# Editing a nanobody against an OmpA family protein

The target is an OmpA family protein from Pseudomonadota.

Target sequence: MMRRAAFGAALAASALSACAGPSLLLLDNEDGSSEGALAVIDEGCGNPDGSTIAGSFTRTKLTGCAPRPKGVGADGLKPDERALINDLPPPPARFIMYFVPDTTDLAPGSEGMIEALDRHFKARPGAEIEIIGYTDTVGKADYNLVLSQKRAEEIKGRLVQMGFPTGVITTTGRGETELRFPTPDETENGGNRRVEIIVR

Starting nanobody, numbered sequentially along the chain: QVQLVESGGGLVQAGGSLRLSCAASRSDFNILAAGWYRQAPGKQRELVADIIGERPPKYADSVKGRFTIARDNAKNTAYLQMNSLKPEDTAVYYCNARGPSNGGRELWGQGTQVTVSS

In silico complex, binder last:
């Protein structure tokens, strides 16, 4: 008389469905740092500030009103999580090129950066390039917006002449915003007169 | 959208003068940078003159001393004064302009023909 197998299988299937809520796995940043954090805000929980999830290689169930991160370490990753992480694209490559003041002329030493940029682009099928122009704080903000955009477009033009496809390159001028080295207004700084190039 | 409207092209005898104008179609487009380019038949487009902000203009070597670029902020217009014109100045002339309202991105005119007869 077979009285044991059918009853246990039905209970296990129901219990698994009831327990499979969403969860969050927090990893290192792309640069290897462990300083990422997320805020969980659920207006129905009576905590208007929300809760913070921090700590790399933690898993947090997102059920209930008090999320609790649990450390799992790299060894505690599930096979499907490992497969997703292994399928991530390589981290973006970042390049910085500096300018002669008030010009679109590159400062000396930028040729080696262009060669490195080309190697990184050719190593990445389907790569895209973002070029972001910046200025120091000398001059008017509207003028610096225009100058920074023109700097980014000058670099795009050089890349296109080297055979880079036009359609994969975007340009943005940020003017005197997002200073690499904080300065007061109307301050010369060669470290702020730059483009940043991101190959993804 | 903002458009650039070019005028002042035409036929002139060698040694003559023309003044090209390039105006933005909207008064709230502030021209902070402008350039003039030209393309002769069978040649690549080349920079003629370029001005950005309050800096001294740049000129192609072939036009230095004969051509003058200027901006008029009140009229939202860029100009190219062309003096002592030569037959080799014959080309389609294109204006280019930039301002903060388009994120500093370039706008182009449709081009205007300049023909210098001998």
């Amino acid at each position: 008389m077979m009285r044991r197998a059918a009853f246990g299988a039905a209970l296990a299937a129901s219990a698994l469905s009831a327990c499979a809520g969403p969860s969050l796995l927090l990893l290192d940043n792309e640069d290897g740092s462990s300083e990422g954090a997320l805020a969980v805000i659920d207006e129905g929980c009576g905590n208007p500030d929300g809760s913070t999830i921090a700590g790399s290689f933690t898993r947090t169930k997102l059920t209930g009103c008090a999320p609790r991160p649990k450390g799992v370490g790299a060894d505690g990753l599930k096979p499907d999580e490992r497969a997703l992480i292994n399928d991530l694209p390589p981290p973006p490559a970042r390049f910085i090129m500096y300018f002669v003041p008030d010009t679109t002329d590159l400062a000396p030493g930028s040729e080696g950066m262009i060669e490195a940029l080309d190697r990184h682009f050719k190593a990445r099928p389907g790569a895209e390039i973002e070029i972001i122009g910046y200025t120091d704080t000398v001059g008017k903000a509207d003028y610096n917006l225009v100058l920074s955009q023109k700097r980014a477009e000058e670099i795009k033009g050089r890349l296109v002449q080297m055979g880079f496809p036009t359609g994969v390159i975007t340009t943005t001028g940020r003017g005197e915003t997002e200073l690499r080295f904080p300065t007061p207004d109307e301050t010369e700084n060669g470290g702020n007169r730059r483009v940043e190039i991101i190959v993804r | 959208q903002v458009q650039l409207v070019e005028s002042g092209g035409g036929l002139v005898q060698a040694g003559g003068s023309l003044r090209l104008s390039c105006a933005a179609s909207r008064s709230d487009f502030n021209i902070l940078a402008a350039g003039w380019y030209r393309q002769a038949p069978g040649k690549q487009r080349e920079l003629v003159a370029d001005i950005i902000g309050e800096r001294p203009p740049k000129y192609a070597d072939s036009v230095k001393g004969r051509f003058t670029i200027a901006r008029d902020n009140a009229k939202n217009t860029a100009y190219l004064q062309m003096n002592s014109l030569k037959p080799e100045d014959t080309a389609v002339y294109y204006c280019n302009a930039r301002g903060p309202s388009n994120g500093g991105r370039e706008l182009w005119g449709q081009g205007t023909q300049v023909t210098v007869s001998s």

All structures and effects on binding here are computed by a model, not measured.

## Ile52Phe

What happens when Ile52, in the binder's CDR2, becomes aromatic? The modelled interface improves, and this variant becomes the running best.

Isoleucine rests against the target's Tyr143 and Lys150. Phenylalanine keeps both and also reaches Val146 and Leu147, so its broad ring probably covers this hydrophobic helix face more fully. Elsewhere, binder Arg105 gains a hydrogen bond to target Thr171, while binder Asp50 loses its salt bridge to Lys150.

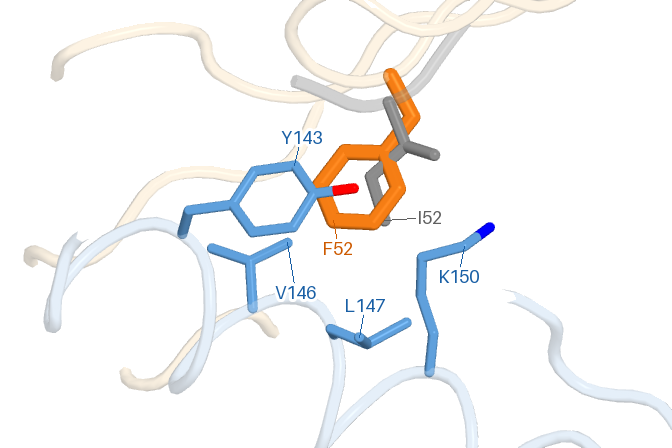
Ile52Phe beside target Tyr143, Val146, Leu147 and Lys150, with the old side chain gray, the new one orange and the target's residues blue. The close-ups each come from a single predicted structure, whose polar contacts are dashed; some don't hold up in repeat predictions, and the text doesn't count them.

## Phe52Asn + Pro100Glu + Gly104Asn

How do three polar replacements fare? The modelled interface deteriorates sharply, and the running best stands.

The model cannot place this variant reliably. Asparagine removes the ring at 52, and glutamate brings a negative charge to where CDR3's Pro100 meets the target's acidic Asp142. Either could hurt, but neither is separated from the edit at 104.

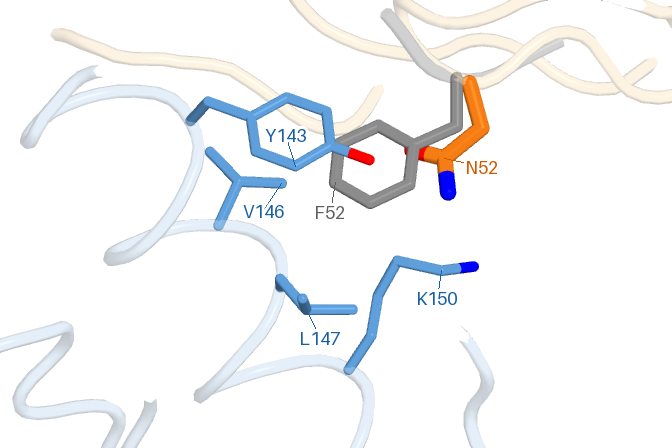
Phe52Asn laid onto the earlier pose, with target Tyr143, Val146, Leu147 and Lys150.

## Gly99Ser

Does a small side chain at CDR3 position 99 matter? It does: the modelled interface improves, and Ser99 is carried forward.

Like glycine, serine only grazes the target's Val146. Around it, however, binder Leu32 now meets Tyr143, Pro100 meets Val146, and Arg98 no longer has its charge close to that of target Lys150. Serine may act indirectly, by restricting the loop's shape.

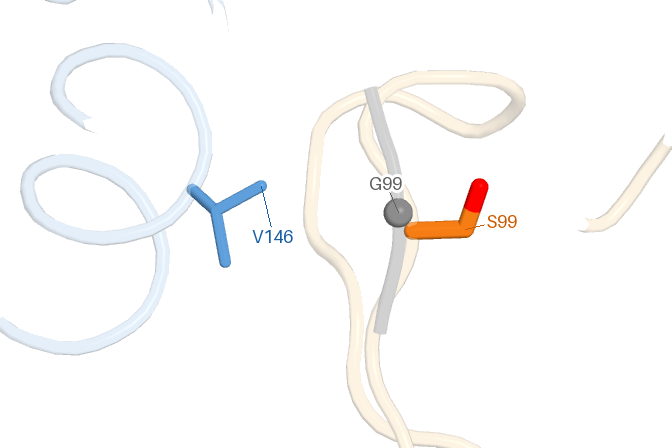
Gly99Ser near target Val146.

## Arg98Tyr + Ser99Arg + Gly104Thr

What if these CDR3 positions change together? The result is a large deterioration of the modelled interface, so the edits are dropped.

No dependable pose emerges. Binder Arg98 had lain against target Val146 and Lys150 and formed a salt bridge with Glu153, which tyrosine cannot make. Positions 99 and 104 also grow, and the cause cannot be singled out.

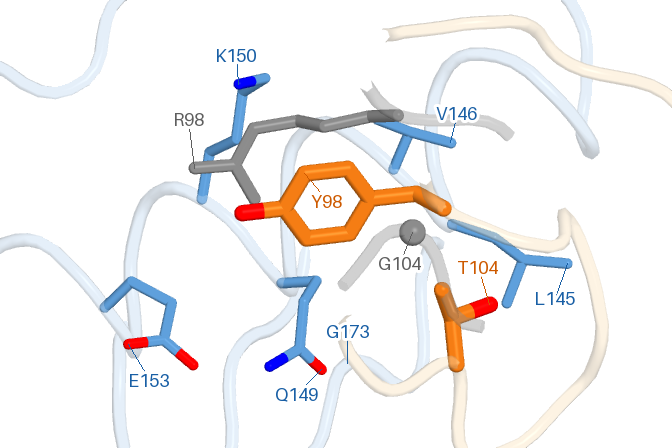
Arg98Tyr and Gly104Thr, with target Val146, Gln149, Lys150 and Glu153.

## Asp50Gln + Pro100Ile + Arg105Leu

How does the binder respond to losing two charges and a proline? Its modelled interface deteriorates badly, leaving the running best unchanged.

The placement becomes uncertain. The edits remove an acid near target Lys150, a rigid proline against Asp142 and Val146, and an arginine hydrogen-bonded to Thr171. Losing proline could alter CDR3's shape, though this variant cannot establish that.

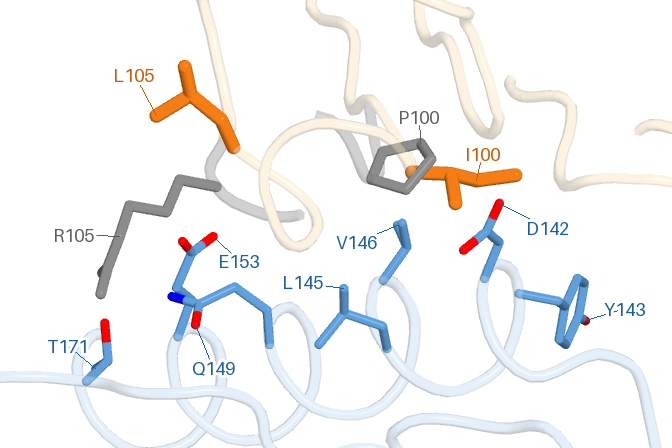
Pro100Ile and Arg105Leu laid onto the earlier pose, with target Asp142, Val146, Gln149 and Thr171.

## Arg55Lys + Glu106Leu

What follows from exchanging one basic residue for another in CDR2 and an acid for leucine in CDR3? The modelled interface improves, and both edits join the running best.

Binder Glu106 sat close to the target's Glu153. Leucine removes that like-charge pairing, and its backbone hydrogen-bonds to Glu153. At 55, a salt bridge with target Asp102 gives way to a hydrogen bond with its backbone, while binder Arg105 loses its bond to Thr171. Relief of repulsion is a plausible explanation, although neither edit is tested alone.

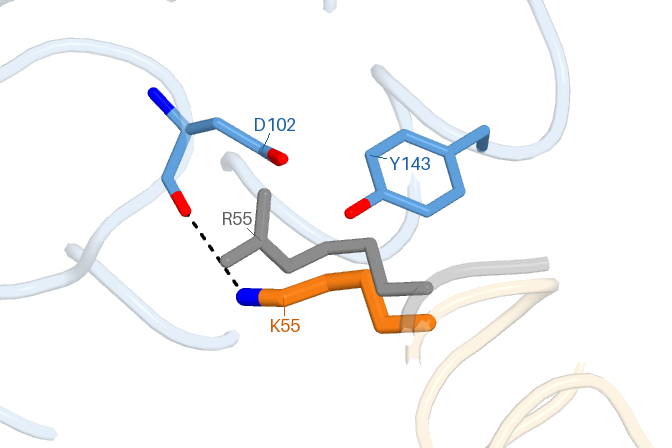
Arg55Lys with target Asp102 and Tyr143.

## Ser99Trp

What does tryptophan do at binder position 99? The modelled interface deteriorates, and serine stays.

For all its size, tryptophan merely brushes the target's Val146, as serine does. The contacts do not explain the decline.

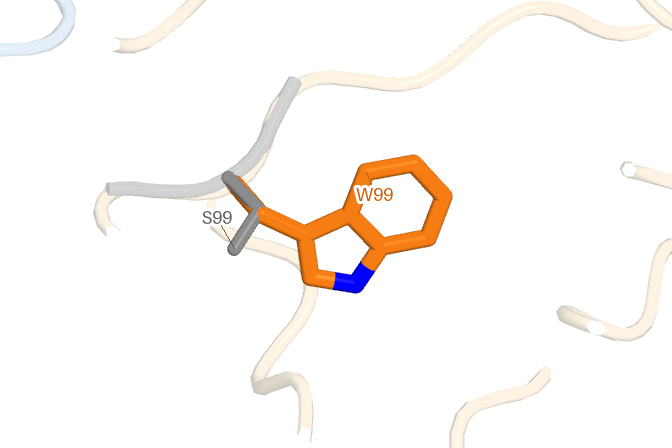
Ser99Trp, with no target residue close enough to be drawn.

## Leu32Lys + Gly103Tyr + Gly104Ala

Suppose CDR1 gains a charge while two CDR3 glycines gain side chains: what then? A steep deterioration of the modelled interface follows, and the variant is set aside.

The model finds no convincing arrangement. Binder Leu32 had nestled against target Asp142, Tyr143 and Val146, a partly hydrophobic site that may suit lysine poorly. Replacing both glycines could also crowd the loop near Gln149.

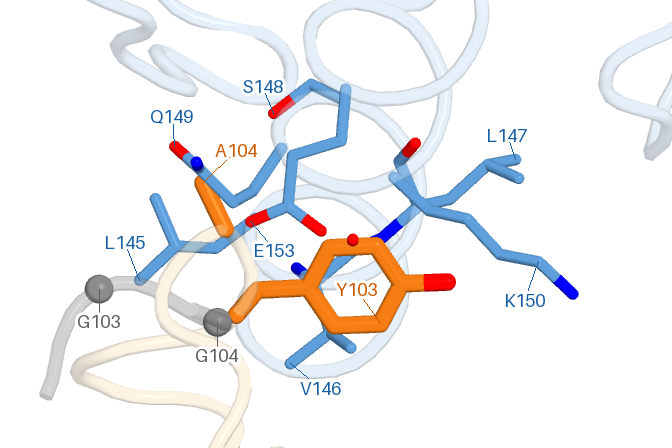
Gly103Tyr and Gly104Ala laid onto the earlier pose, with target Leu145, Val146, Gln149 and Glu153.

## Gly103Asp + Leu106Val

And an acid at binder position 103, with a shorter side chain at 106? The modelled interface is essentially unchanged, so the running best remains.

Aspartate, like glycine, only skims target Leu145 and Gln149. Valine keeps the backbone hydrogen bond to Glu153 and adds some packing against it, with no evident net benefit.

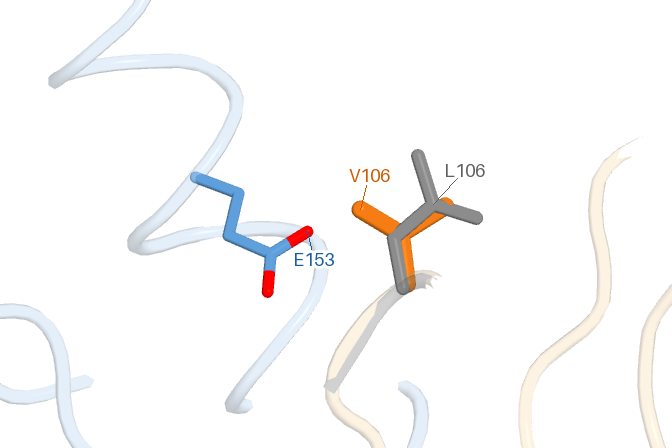
Leu106Val beside target Glu153.

## Arg98Met + Gly104Ile + Arg105Leu

What comes of making CDR3 more hydrophobic? The modelled interface improves, and all three edits are carried forward.

Met98 gives up the salt bridge to target Glu153 but lies along Val146, Gln149, Lys150 and Glu153. Leu105 extends beyond arginine's contact with Gln149 to Leu145, Val146 and Gly173. These side chains probably suit the nonpolar residues and the carbon stems of the polar ones. Ile104 makes no lasting contact.

The pose also shifts. The binder's framework residue Gln44 meets target Val160, Arg45 forms a backbone hydrogen bond with Gln161, and Asp50 regains its salt bridge to Lys150. Binder Leu32 leaves Asp142 and Tyr143, and Leu106 loses its hydrogen bond to Glu153. The gain belongs to the combination: Arg105Leu also appeared in a variant that fared far worse.

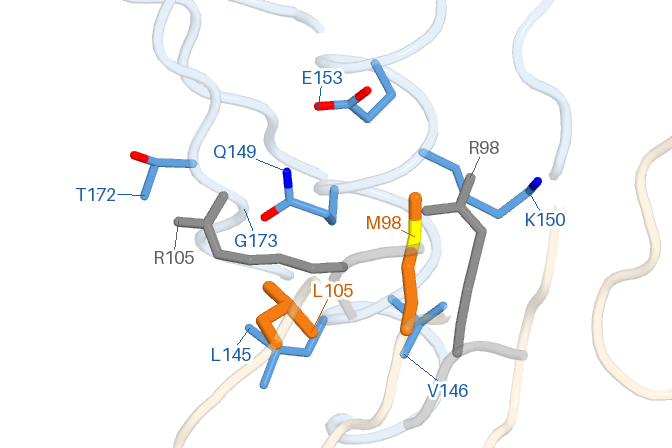
Arg98Met and Arg105Leu, with target Leu145, Val146, Gln149, Lys150, Glu153 and Gly173.

## Phe52Thr + Leu106Asp

Can threonine and aspartate stand in at these binder positions? The modelled interface deteriorates severely, and neither is kept.

There is no trustworthy pose. Threonine lacks the ring that covers the target's Tyr143 patch, and aspartate returns an acid to a position now resting on Gln149 and Glu153. Both are plausible liabilities.

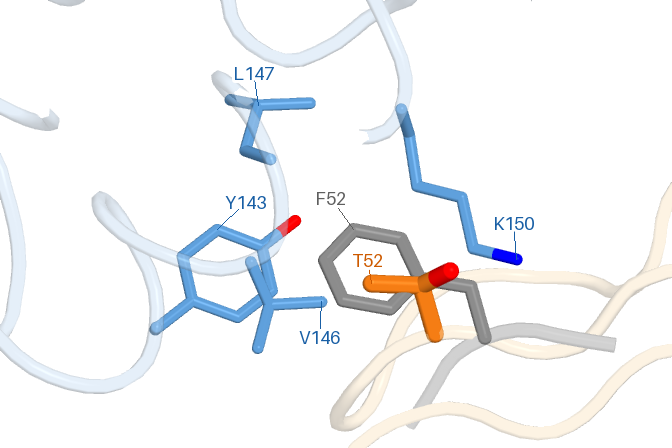
Phe52Thr with target Tyr143, Val146, Leu147 and Lys150.

## Phe52Ala

What if only the binder's Phe52 is trimmed to alanine? The modelled interface deteriorates greatly, so phenylalanine stays.

This edit alone leaves the model unsure where the binder sits. A methyl group presumably cannot span target Tyr143, Val146, Leu147 and Lys150, which points to the ring as an anchor.

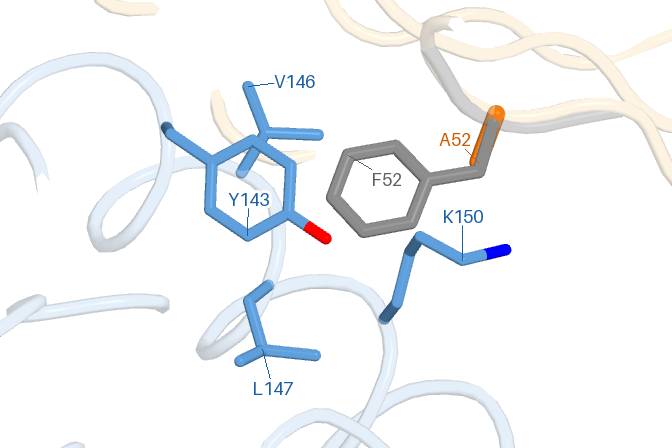
Phe52Ala laid onto the earlier pose, with target Tyr143, Val146, Leu147 and Lys150.

## Leu32Phe + Lys55Leu + Ser99Tyr

How do two aromatics and a leucine, spread across the CDRs, perform? They bring a large deterioration of the modelled interface and are discarded.

No pose is well supported. Binder Lys55 had by now both a salt bridge and a hydrogen bond with target Asp102, which leucine's side chain cannot supply. The rings at 32 and 99 may also crowd the area around Val146, but their effects are not isolated.

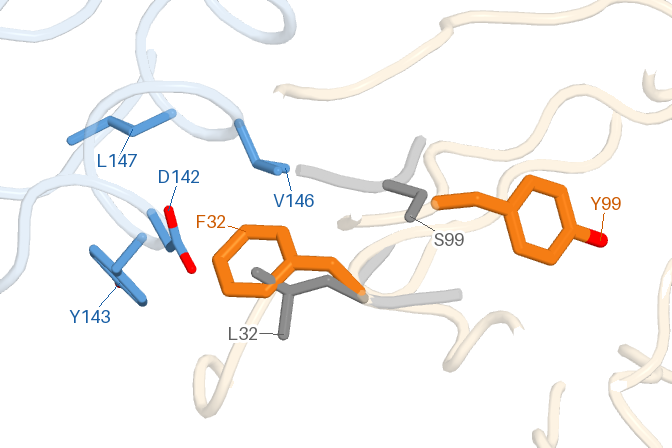
Leu32Phe and Ser99Tyr laid onto the earlier pose, with target Asp142, Tyr143, Val146 and Leu147.

## Asn30Arg

What does a positive charge at CDR1 position 30 do? The modelled interface stays about level, and the edit is not adopted.

Asparagine has no persistent contact with the target. Arginine just reaches Asp142 without forming a salt bridge, so the opposite charges seem too loosely paired to matter.

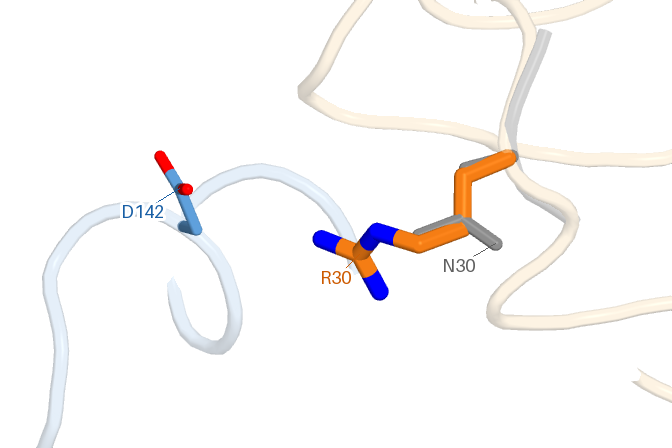
Asn30Arg near target Asp142.

## Ser99Gly

What happens if binder position 99 returns to glycine in this altered loop? The modelled interface deteriorates sharply, and Ser99 is retained.

The faint contact with target Val146 persists. However, binder Pro100 loses Val146, Met98 loses Glu153, and Arg45 loses its hydrogen bond to Gln161, while Leu32 regains Asp142. Serine again appears to position its neighbours, in a way that neither flexible glycine nor bulky tryptophan matches.

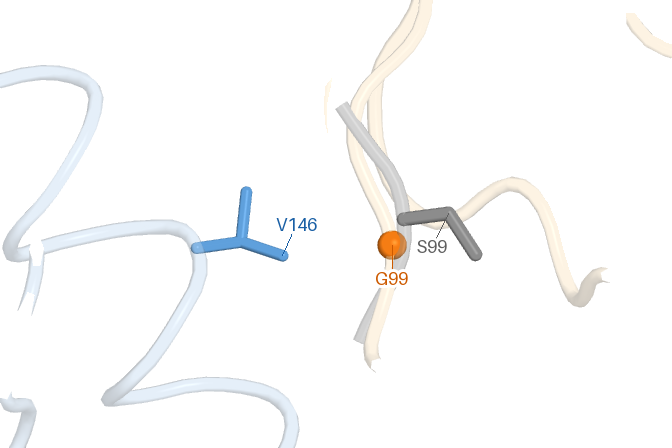
Ser99Gly near target Val146.

## Phe52Gln

How does a long polar side chain fare at binder position 52? The modelled interface deteriorates heavily, and the running best holds.

The binder again has no reliable placement. Glutamine has more reach than alanine, but its amide is probably a poor partner for the target's Tyr143, Val146 and Leu147.

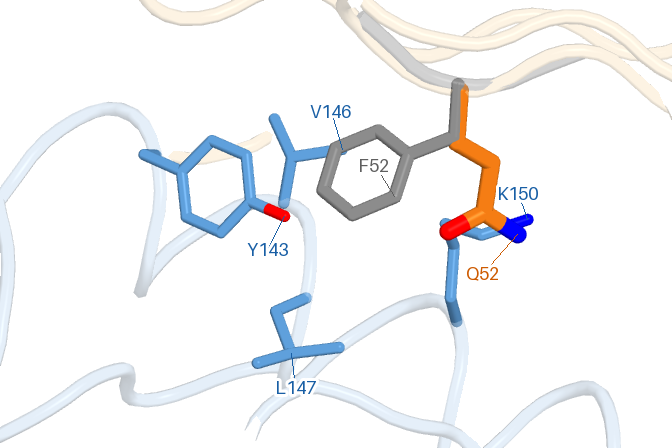
Phe52Gln laid onto the earlier pose, with target Tyr143, Val146, Leu147 and Lys150.

## What this target wants from a binder

The best design overall carries Ile52Phe + Arg55Lys + Arg98Met + Gly99Ser + Gly104Ile + Arg105Leu + Glu106Leu. Its modelled interface is confidently predicted and far better than the starting one.

Final sequence: QVQLVESGGGLVQAGGSLRLSCAASRSDFNILAAGWYRQAPGKQRELVADIFGEKPPKYADSVKGRFTIARDNAKNTAYLQMNSLKPEDTAVYYCNAMSPSNGILLLWGQGTQVTVSS

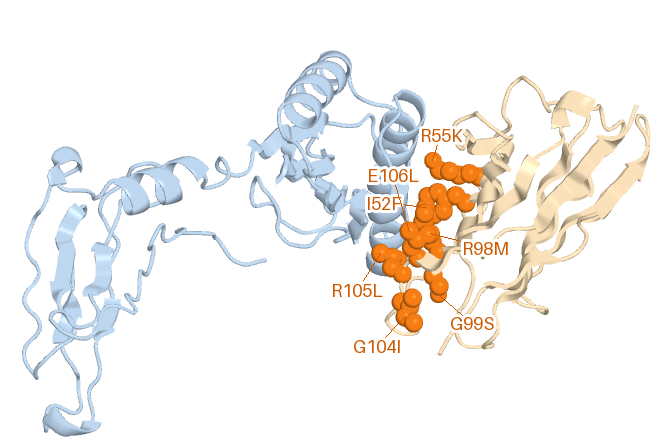
The final complex, with the target pale blue, the binder pale orange and the side chains that differ from the start as orange spheres.

The predictions favor hydrophobic coverage of the target helix running from Asp142 to Glu153. The clearest preference is for phenylalanine at binder position 52, against Tyr143, Val146, Leu147 and Lys150. Binder Met98, Leu105 and Leu106 extend that coverage around Gln149, with Leu32 and Pro100 on Val146, though their individual contributions are untested. Position 99 does best with serine, apparently for loop shape.

Around this core, the favored design pairs binder Asp50 with target Lys150 and binder Lys55 with target Asp102, while framework residues Gln44 and Arg45 reach the target at Val160 and Gln161.

The predictions argue against small or polar residues at binder position 52 and against glycine or bulk at 99. More tentatively, since the evidence comes from combined edits, they disfavor an acid at 106, facing the target's Glu153.